Q: The target is a multicopper oxidase domain-containing protein from Clostridium, possibly just one domain of it: MTKVTYNLTFKMPHFNFFTMNGKCYPSTDPLEVCYGDTVKVRFCNIQIHHHPIHLHGHQFKVVGADGFPIRKETQIYKNTILVASEETWAIEFIAKNPGIWPMHCHMPHHVTNNAAPGVGGMFTTVNYIDK

The starting binder is an 86-residue minibinder: SKEGVIVFFSPYLTENSKRMMRLLLSDDIVRETSRKGLRSLAEEVRRKRKEAKSEEEKERLRQLERNFRVFKKAFRDAGFDFGISI

Here is the predicted structure of the unmutated complex.
Amino acid sequence: MTKVTYNLTFKMPHFNFFTMNGKCYPSTDPLEVCYGDTVKVRFCNIQIHHHPIHLHGHQFKVVGADGFPIRKETQIYKNTILVASEETWAIEFIAKNPGIWPMHCHMPHHVTNNAAPGVGGMFTTVNYIDK
Amino acid sequence: SKEGVIVFFSPYLTENSKRMMRLLLSDDIVRETSRKGLRSLAEEVRRKRKEAKSEEEKERLRQLERNFRVFKKAFRDAGFDFGISI
């Protein structure tokens, strides 16, 4: 069910630029999924920063790199994918664990809003919804 | 199956970043999702301009306004103007 596209921009040293698809948490769009969905997400990093993206509650397969499919036999399962500067990566997971699950950059200062208290920045959630 | 794209745009484009942005935005799905994201951000800014009262809320609004300006400029520098303003 869920297709999610994010634009994320970075500028050192300003924390406000840690965004997904131009928005920082809590304004980021959640990934809305239904139980049983096969969910594919393509990360596109146009920044100079590298971003380890972590998904809670699920394992995902790494299915593409820089626009090229990875052969099924060589796909690996992970819960964190490093999206280096100027790379694209595609992941795929099956929505079989109902809940609200964080998906975020694992660099702590990338999940803030200009050092304001609380979670911000490159953080979103996977939300299970009814069909 | 469901598919989505998450793009980490740079607010300060090198020539390589600009080239990559143009390539990605040539994909209709990436472009339309980016347009919707910018529109959604603009709508949130407008709502918060009406609602923000505390200093914390006002600082959050200023952050959103900066993000909008940076995001819009990055698209424009890559040759894409979606016609969205705040």
């Amino acid at each position: 069910m869920t297709k999610v596209t994010y634009n994320l921009t970075f500028k050192m040293p300003h924390f406000n630029f840690f965004t997904m698809n131009g928005k920082c948490y809590p304004s980021t769009d959640p990934l809305e999924v239904c139980y049983g969905d096969t969910v594919k997400v393509r990360f596109c990093n146009i920044q100079i920063h590298h971003h380890p993206i972590h998904l809670h509650g699920h394992q995902f397969k790494v299915v593409g790199a820089d626009g090229f499919p990875i052969r099924k036999e060589t796909q690996i399962y992970k819960n964190t994918i490093l999206v280096a500067s100027e790379e694209t990566w595609a992941i795929e997971f099956i929505a079989k664990n109902p809940g609200i699950w964080p998906m975020h950059c694992h660099m702590p200062h990338h999940v803030t809003n200009n050092a304001a208290p609380g979670v911000g920045g490159m953080f979103t959630t996977v939300n299970y919804i009814d069909k | 199956s469901k598919e989505g794209v998450i793009v980490f745009f740079s607010p300060y484009l090198t020539e390589n970043s600009k080239r990559m942005m143009r390539l990605l935005l040539s994909d209709d799905i990436v472009r339309e999702t980016s347009r919707k994201g910018l529109r959604s951000l603009a709508e949130e800014v407008r709502r918060k301009r009406k609602e923000a009262k505390s200093e914390e809320e006002k600082e959050r609004l200023r952050q959103l306004e900066r993000n909008f300006r940076v995001f819009k400029k990055a698209f424009r520098d890559a040759g894409f103007d979606f016609g969205i303003s705040i």

Where do the two meet?

A: The binder's first strand pairs with the target's strand around Thr38 to Cys44 and continues past target Ile46 and Gln47. The binder's first helix lies against target Ile46, Glu86 and Glu87, while its second and third helices meet loops around target Phe17 to Ser27. All structures and effects here come from prediction, and no binding has been measured.

Q: The first round changes binder Glu44, in the second helix, to Gly. What happens?

A: It ranks worse than the starting design. Glu44 hydrogen bonds to target Ser27 and rests against it. Glycine has no side chain to do either and tends to loosen helices. The variant has no reliable placement on the target, so its contacts can't be read.

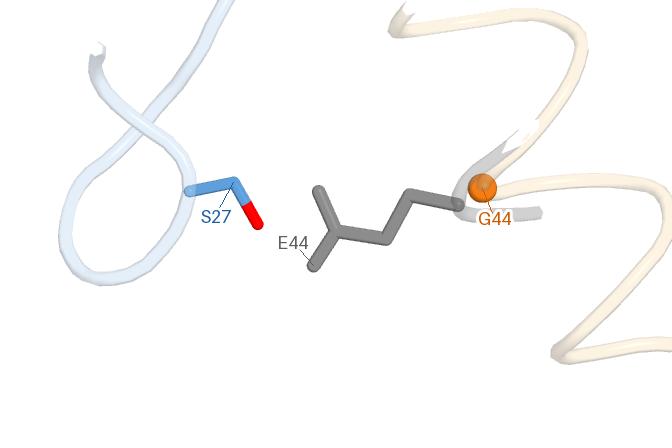
Binder Glu44 to Gly near target Ser27, with the old side chain in gray, the new in orange and the target in blue. Here and below, any dashes link polar atoms that lie close in one sampled model; the text counts only contacts that most of the models share.

Q: What about Glu44 to Asn, together with Leu64 to Gln in the third helix?

A: The pair is predicted to weaken binding. Asparagine can hydrogen bond but may be too short to reach target Ser27. Leu64 only grazes that serine, though a polar replacement could disturb the binder's own packing. The pose is uncertain, and neither mutation can be blamed alone.

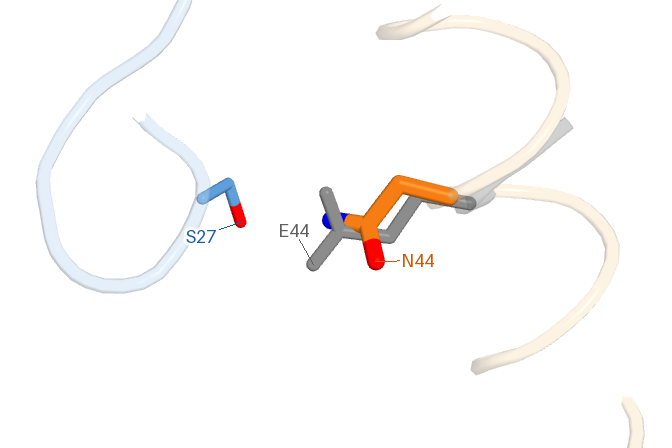
Binder Glu44 to Asn near target Ser27, overlaid on the earlier design's pose.

Q: And Glu44 to Pro?

A: This also ranks worse, again without a dependable pose. Proline offers target Ser27 no side-chain hydrogen bond, and it probably distorts the helix.

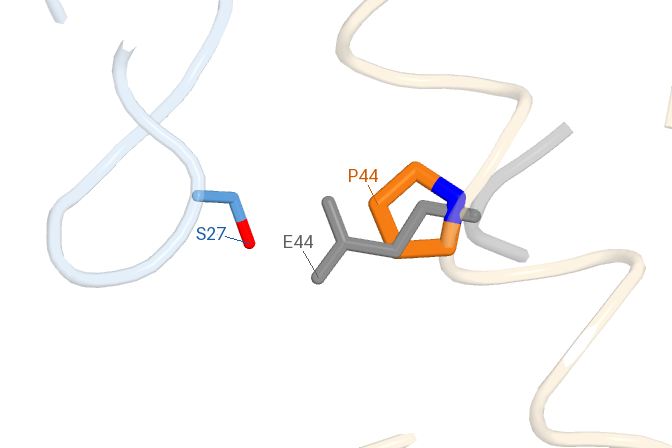
Binder Glu44 to Pro near target Ser27, overlaid on the earlier design's pose.

Q: How does Glu44 to Met fare?

A: Weaker binding is predicted, and the docking stays uncertain. Methionine is long and comfortable in helices, but lacks the carboxylate that bonds to target Ser27. Together, these variants suggest the position needs both reach and a polar tip. The starting sequence remains the working design.

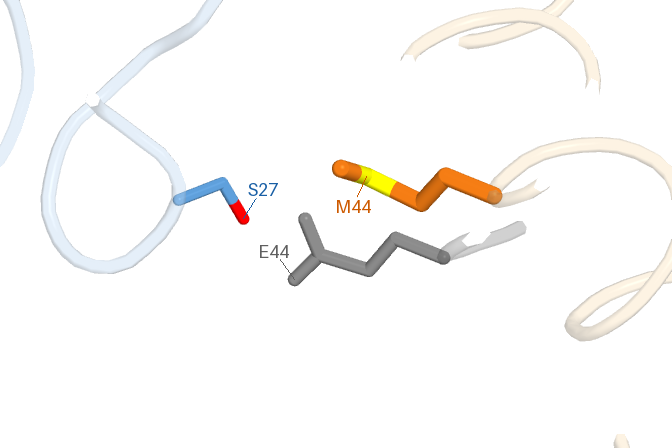
Binder Glu44 to Met near target Ser27.

Q: In the binder's first strand, what does Phe8 to His do?

A: It ranks far worse. Phe8 nestles among target Phe43, Asn45, Gln47, His51, Ile53, Val83 and Met122, while its backbone bonds to Cys44, Ile46 and Gln47. Histidine's smaller, polar ring probably suits this largely hydrophobic pocket poorly, although no trustworthy pose emerges to confirm that.

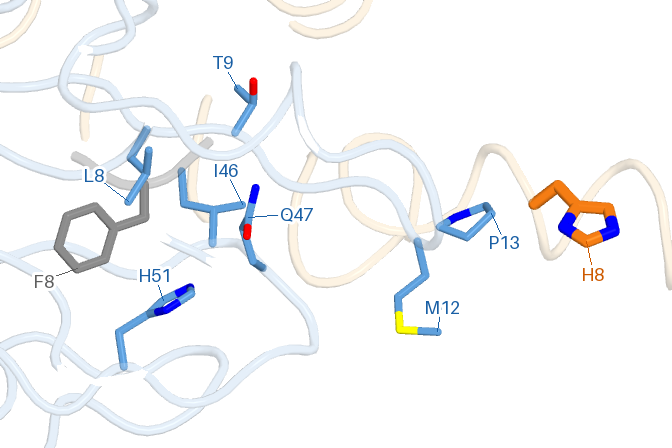
Binder Phe8 to His, overlaid on the earlier design's pose, with target Met12, Ile46, Gln47 and His51 among the residues drawn.

Q: And Phe8 to Met?

A: That is predicted to weaken binding greatly, and the binder's placement is again unresolved. Methionine is hydrophobic but slim and flexible, so the pocket seems to need the shape of a flat ring as well as a nonpolar surface.

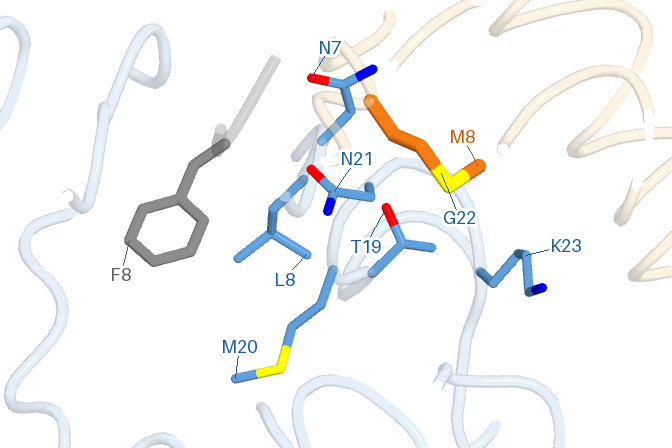
Binder Phe8 to Met, overlaid on the earlier design's pose, with target Asn7, Leu8 and Thr19 to Lys23.

Q: What comes of Leu41 to Ile, in the second helix?

A: The ranking is essentially unchanged. Leucine rests on target Lys23, whereas isoleucine touches neighboring Gly22, and binder Tyr12 picks up target Phe15. These similarly sized side chains appear to trade one modest contact for another. Leu41 stays.

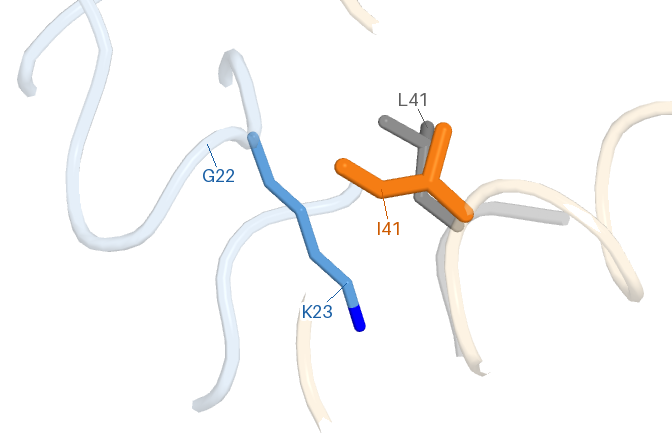
Binder Leu41 to Ile beside target Gly22 and Lys23.

Q: Suppose Asn16 goes to Asp in the first helix, and Phe71 to Trp in the third?

A: The combination ranks worse, with no clear pose. Asn16 hydrogen bonds to target Glu86, and aspartate would replace that donor with a like charge. Phe71 lies on target Gly22, where tryptophan may be too bulky. Either could be responsible.

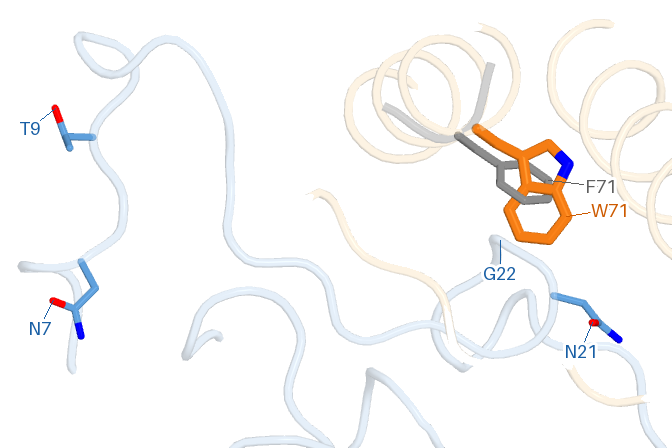
Binder Phe71 to Trp with target Asn7, Thr9, Asn21 and Gly22.

Q: What about Gly4 to Phe in the first strand, with Ser17 to Gln in the first helix?

A: These are predicted to strengthen binding greatly, and both enter the working design. Gly4 offers only backbone hydrogen bonds to target Lys40 and Arg42. Phenylalanine keeps them and lays its ring against target Leu31, Val33, Val39 and Val41. Gln17 rests on target Glu86, which serine hardly reaches, and binder Asn67 gains target Phe15. Covering the hydrophobic patch is a plausible main cause, but the two mutations aren't separated here.

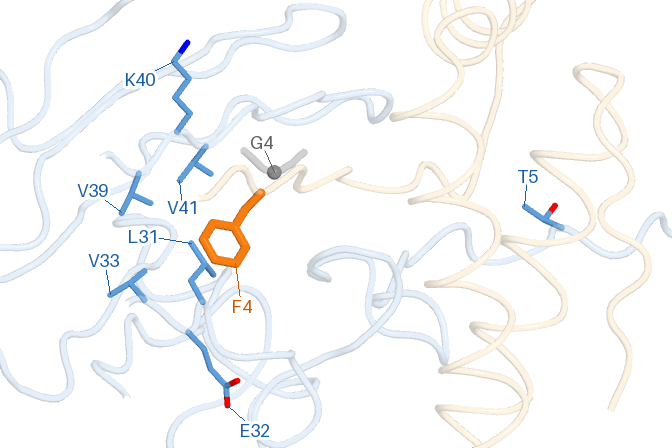
Binder Gly4 to Phe with target Leu31, Val33, Val39 and Val41 among the residues drawn.

Q: On that design, how does Phe8 to Tyr do, alongside Gln63 to Val in the third helix?

A: It ranks far worse. Tyr8 keeps the backbone bonds to target Cys44 and Ile46 but loses Phe43, Ile53 and Val83, perhaps because its hydroxyl is hard to bury among them. Binder Phe9 also leaves target Asn21 and Gly22. Position 63 only brushes the target before and after, which points toward Tyr8 without proving it responsible.

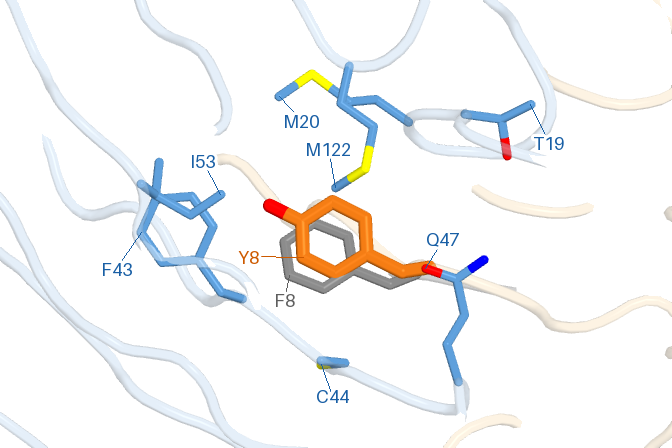
Binder Phe8 to Tyr with target Phe43, Gln47, Ile53 and Met122 among the residues drawn.

Q: And Asp27 to Glu, in the loop after the binder's first helix?

A: Predicted binding holds about steady. Both acids form a salt bridge with target Arg42, whose flexible side chain can presumably accommodate either length. Small contacts come and go elsewhere, and Asp27 is kept.

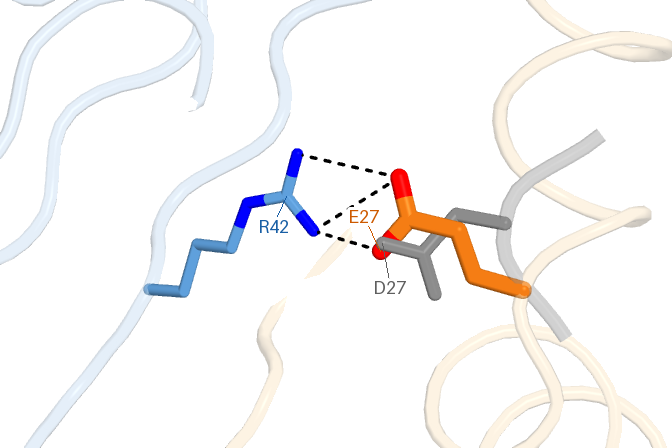
Binder Asp27 to Glu beside target Arg42.

Q: What does Leu41 to Phe do?

A: It is predicted to weaken binding sharply. In this background, both side chains merely skim target Gly22 and Lys23, so the local contacts don't explain the drop. Elsewhere there are gains and losses, including binder Phe9 leaving target Gly22. Since isoleucine is tolerated, the larger ring may be upsetting the binder's own packing.

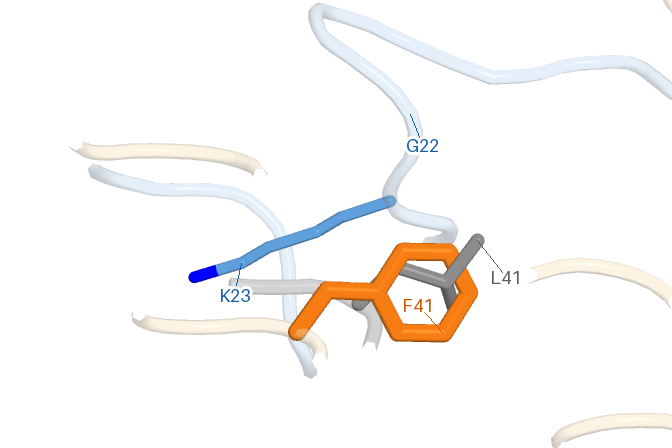
Binder Leu41 to Phe beside target Gly22 and Lys23.

Q: How about Ser10 to Asn, just past the first strand?

A: That ranks worse. Serine touches target Ile46 and Gln47, while asparagine keeps only Gln47. The small side chain may fit this loop more easily, but the Ile46 contact also disappears with Asp27 to Glu at no evident cost, so its loss is an incomplete explanation.

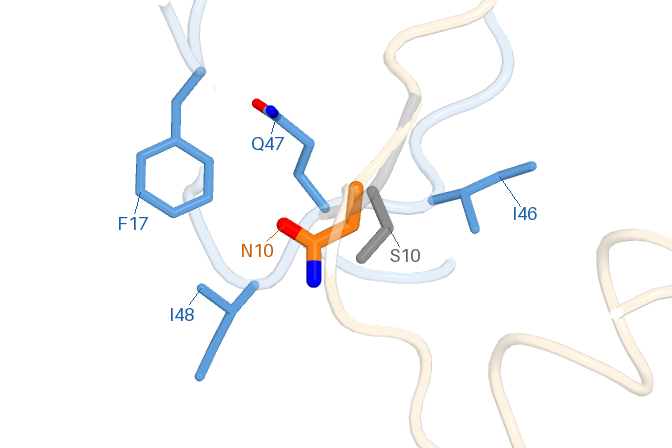
Binder Ser10 to Asn with target Phe17, Ile46, Gln47 and Ile48.

Q: And Lys2 to Glu, at the start of that strand?

A: Much weaker binding is predicted. The backbone bonds to target Thr38 and Lys40 survive, but where lysine lies against target Asp37, glutamate puts one negative charge beside another. Repulsion is the likely cause.

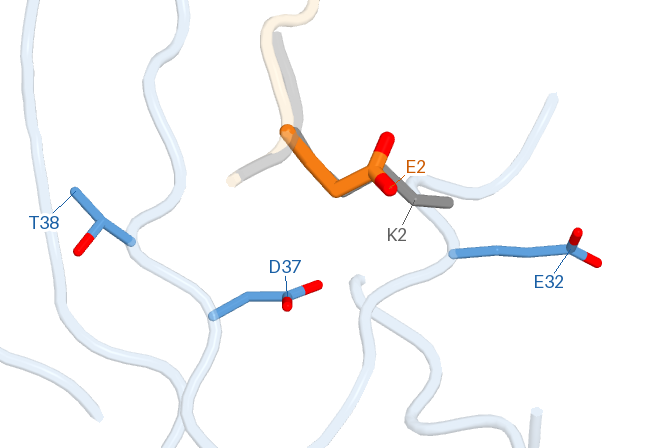
Binder Lys2 to Glu with target Glu32, Asp37 and Thr38.

Q: What happens with Phe4 to Ile and Gln17 back to Ser?

A: The variant ranks far worse. Ile4 retains the backbone pairing and touches target Leu31, but misses Val33, Val39 and Val41. Ser17 still engages target Glu86, here with hydrogen bonds. That suggests the loss comes mostly from uncovering the hydrophobic patch, although position 4 again doesn't change alone.

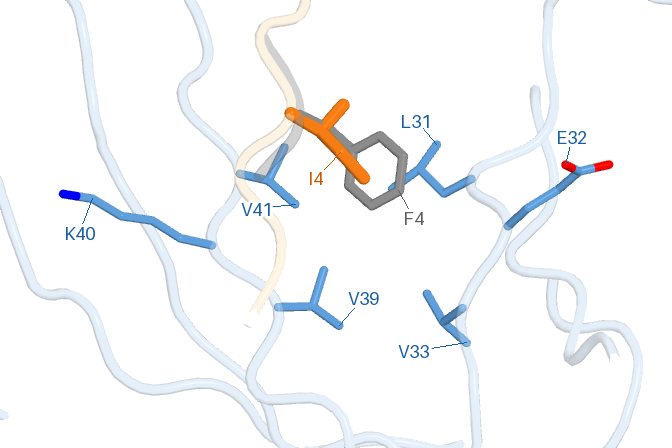
Binder Phe4 to Ile with target Leu31, Val33, Val39 and Val41 among the residues drawn.

Q: What about Val7 to Leu, also in the first strand?

A: It is predicted to strengthen binding and joins the working design. Both residues bond through the backbone to target Asn21 and lie against Cys44 and Ile46, so leucine's extra length may simply fill that space more snugly. Nearby, binder Phe9 gains target Phe17 and binder Ser10 hydrogen bonds to target Gln47, while a few other contacts are lost.

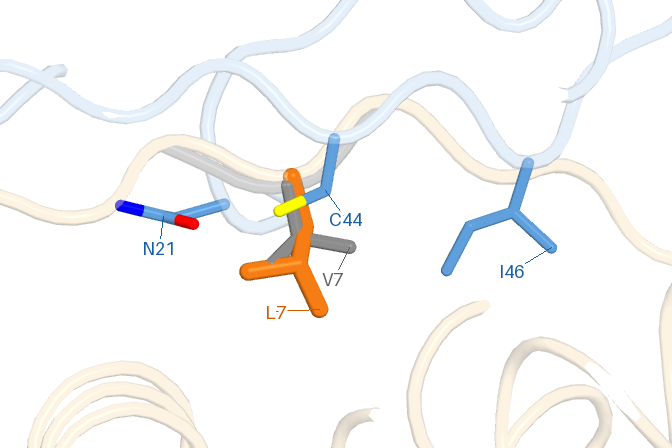
Binder Val7 to Leu with target Asn21, Cys44 and Ile46.

Q: And Leu7 to Phe?

A: This ranks far worse. The position keeps the same partners, but binder Phe9 loses target Phe17, Asn21 and Gly22 and settles on Ile46 instead. The ring is probably too large and displaces its neighbor along the strand.

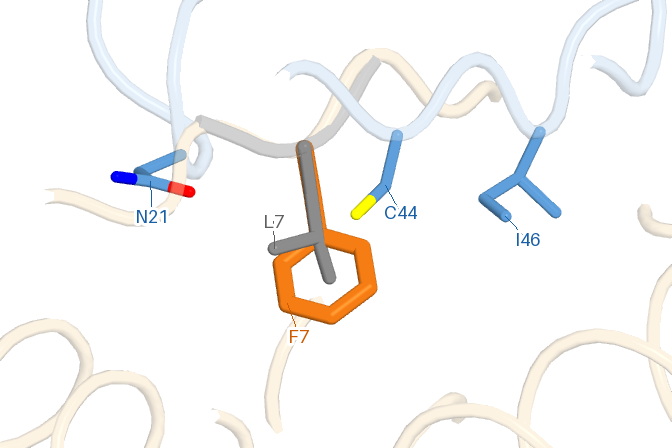
Binder Leu7 to Phe with target Asn21, Cys44 and Ile46.

Q: Which design comes out best overall?

A: The one carrying Gly4 to Phe, Val7 to Leu and Ser17 to Gln. It ranks far better than the start, and its interface is predicted with confidence.

Its sequence is: SKEFVILFFSPYLTENQKRMMRLLLSDDIVRETSRKGLRSLAEEVRRKRKEAKSEEEKERLRQLERNFRVFKKAFRDAGFDFGISI

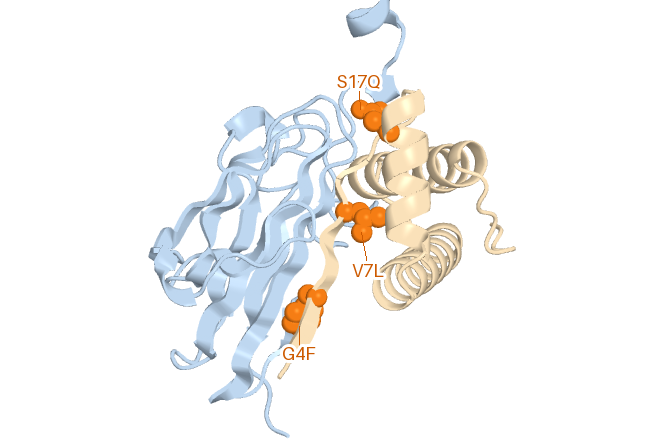
The final complex, with the target in pale blue, the binder in pale orange and side chains that differ from the start as orange spheres.

Q: What does this target want from a binder?

A: The predictions favor a strand that pairs with the target's backbone from Thr38 to Ile46 and carries well-fitted hydrophobic side chains. Binder position 8 needs phenylalanine for the pocket around target Phe43, Ile53 and Val83. Phenylalanine at position 4 covers target Leu31, Val33, Val39 and Val41, and appears in the best design along with Gln17, which meets target Glu86. At position 7, leucine suits target Cys44 and Ile46 better than valine does.

Around that strand, they favor lysine at binder position 2 beside target Asp37, either acid at 27 for target Arg42, glutamate at 44 for target Ser27, serine at 10, and leucine or isoleucine at 41. They argue against a negative charge at position 2, bulky rings at 7 or 41, polar rings or a flexible chain at 8, and short or nonpolar replacements at 44.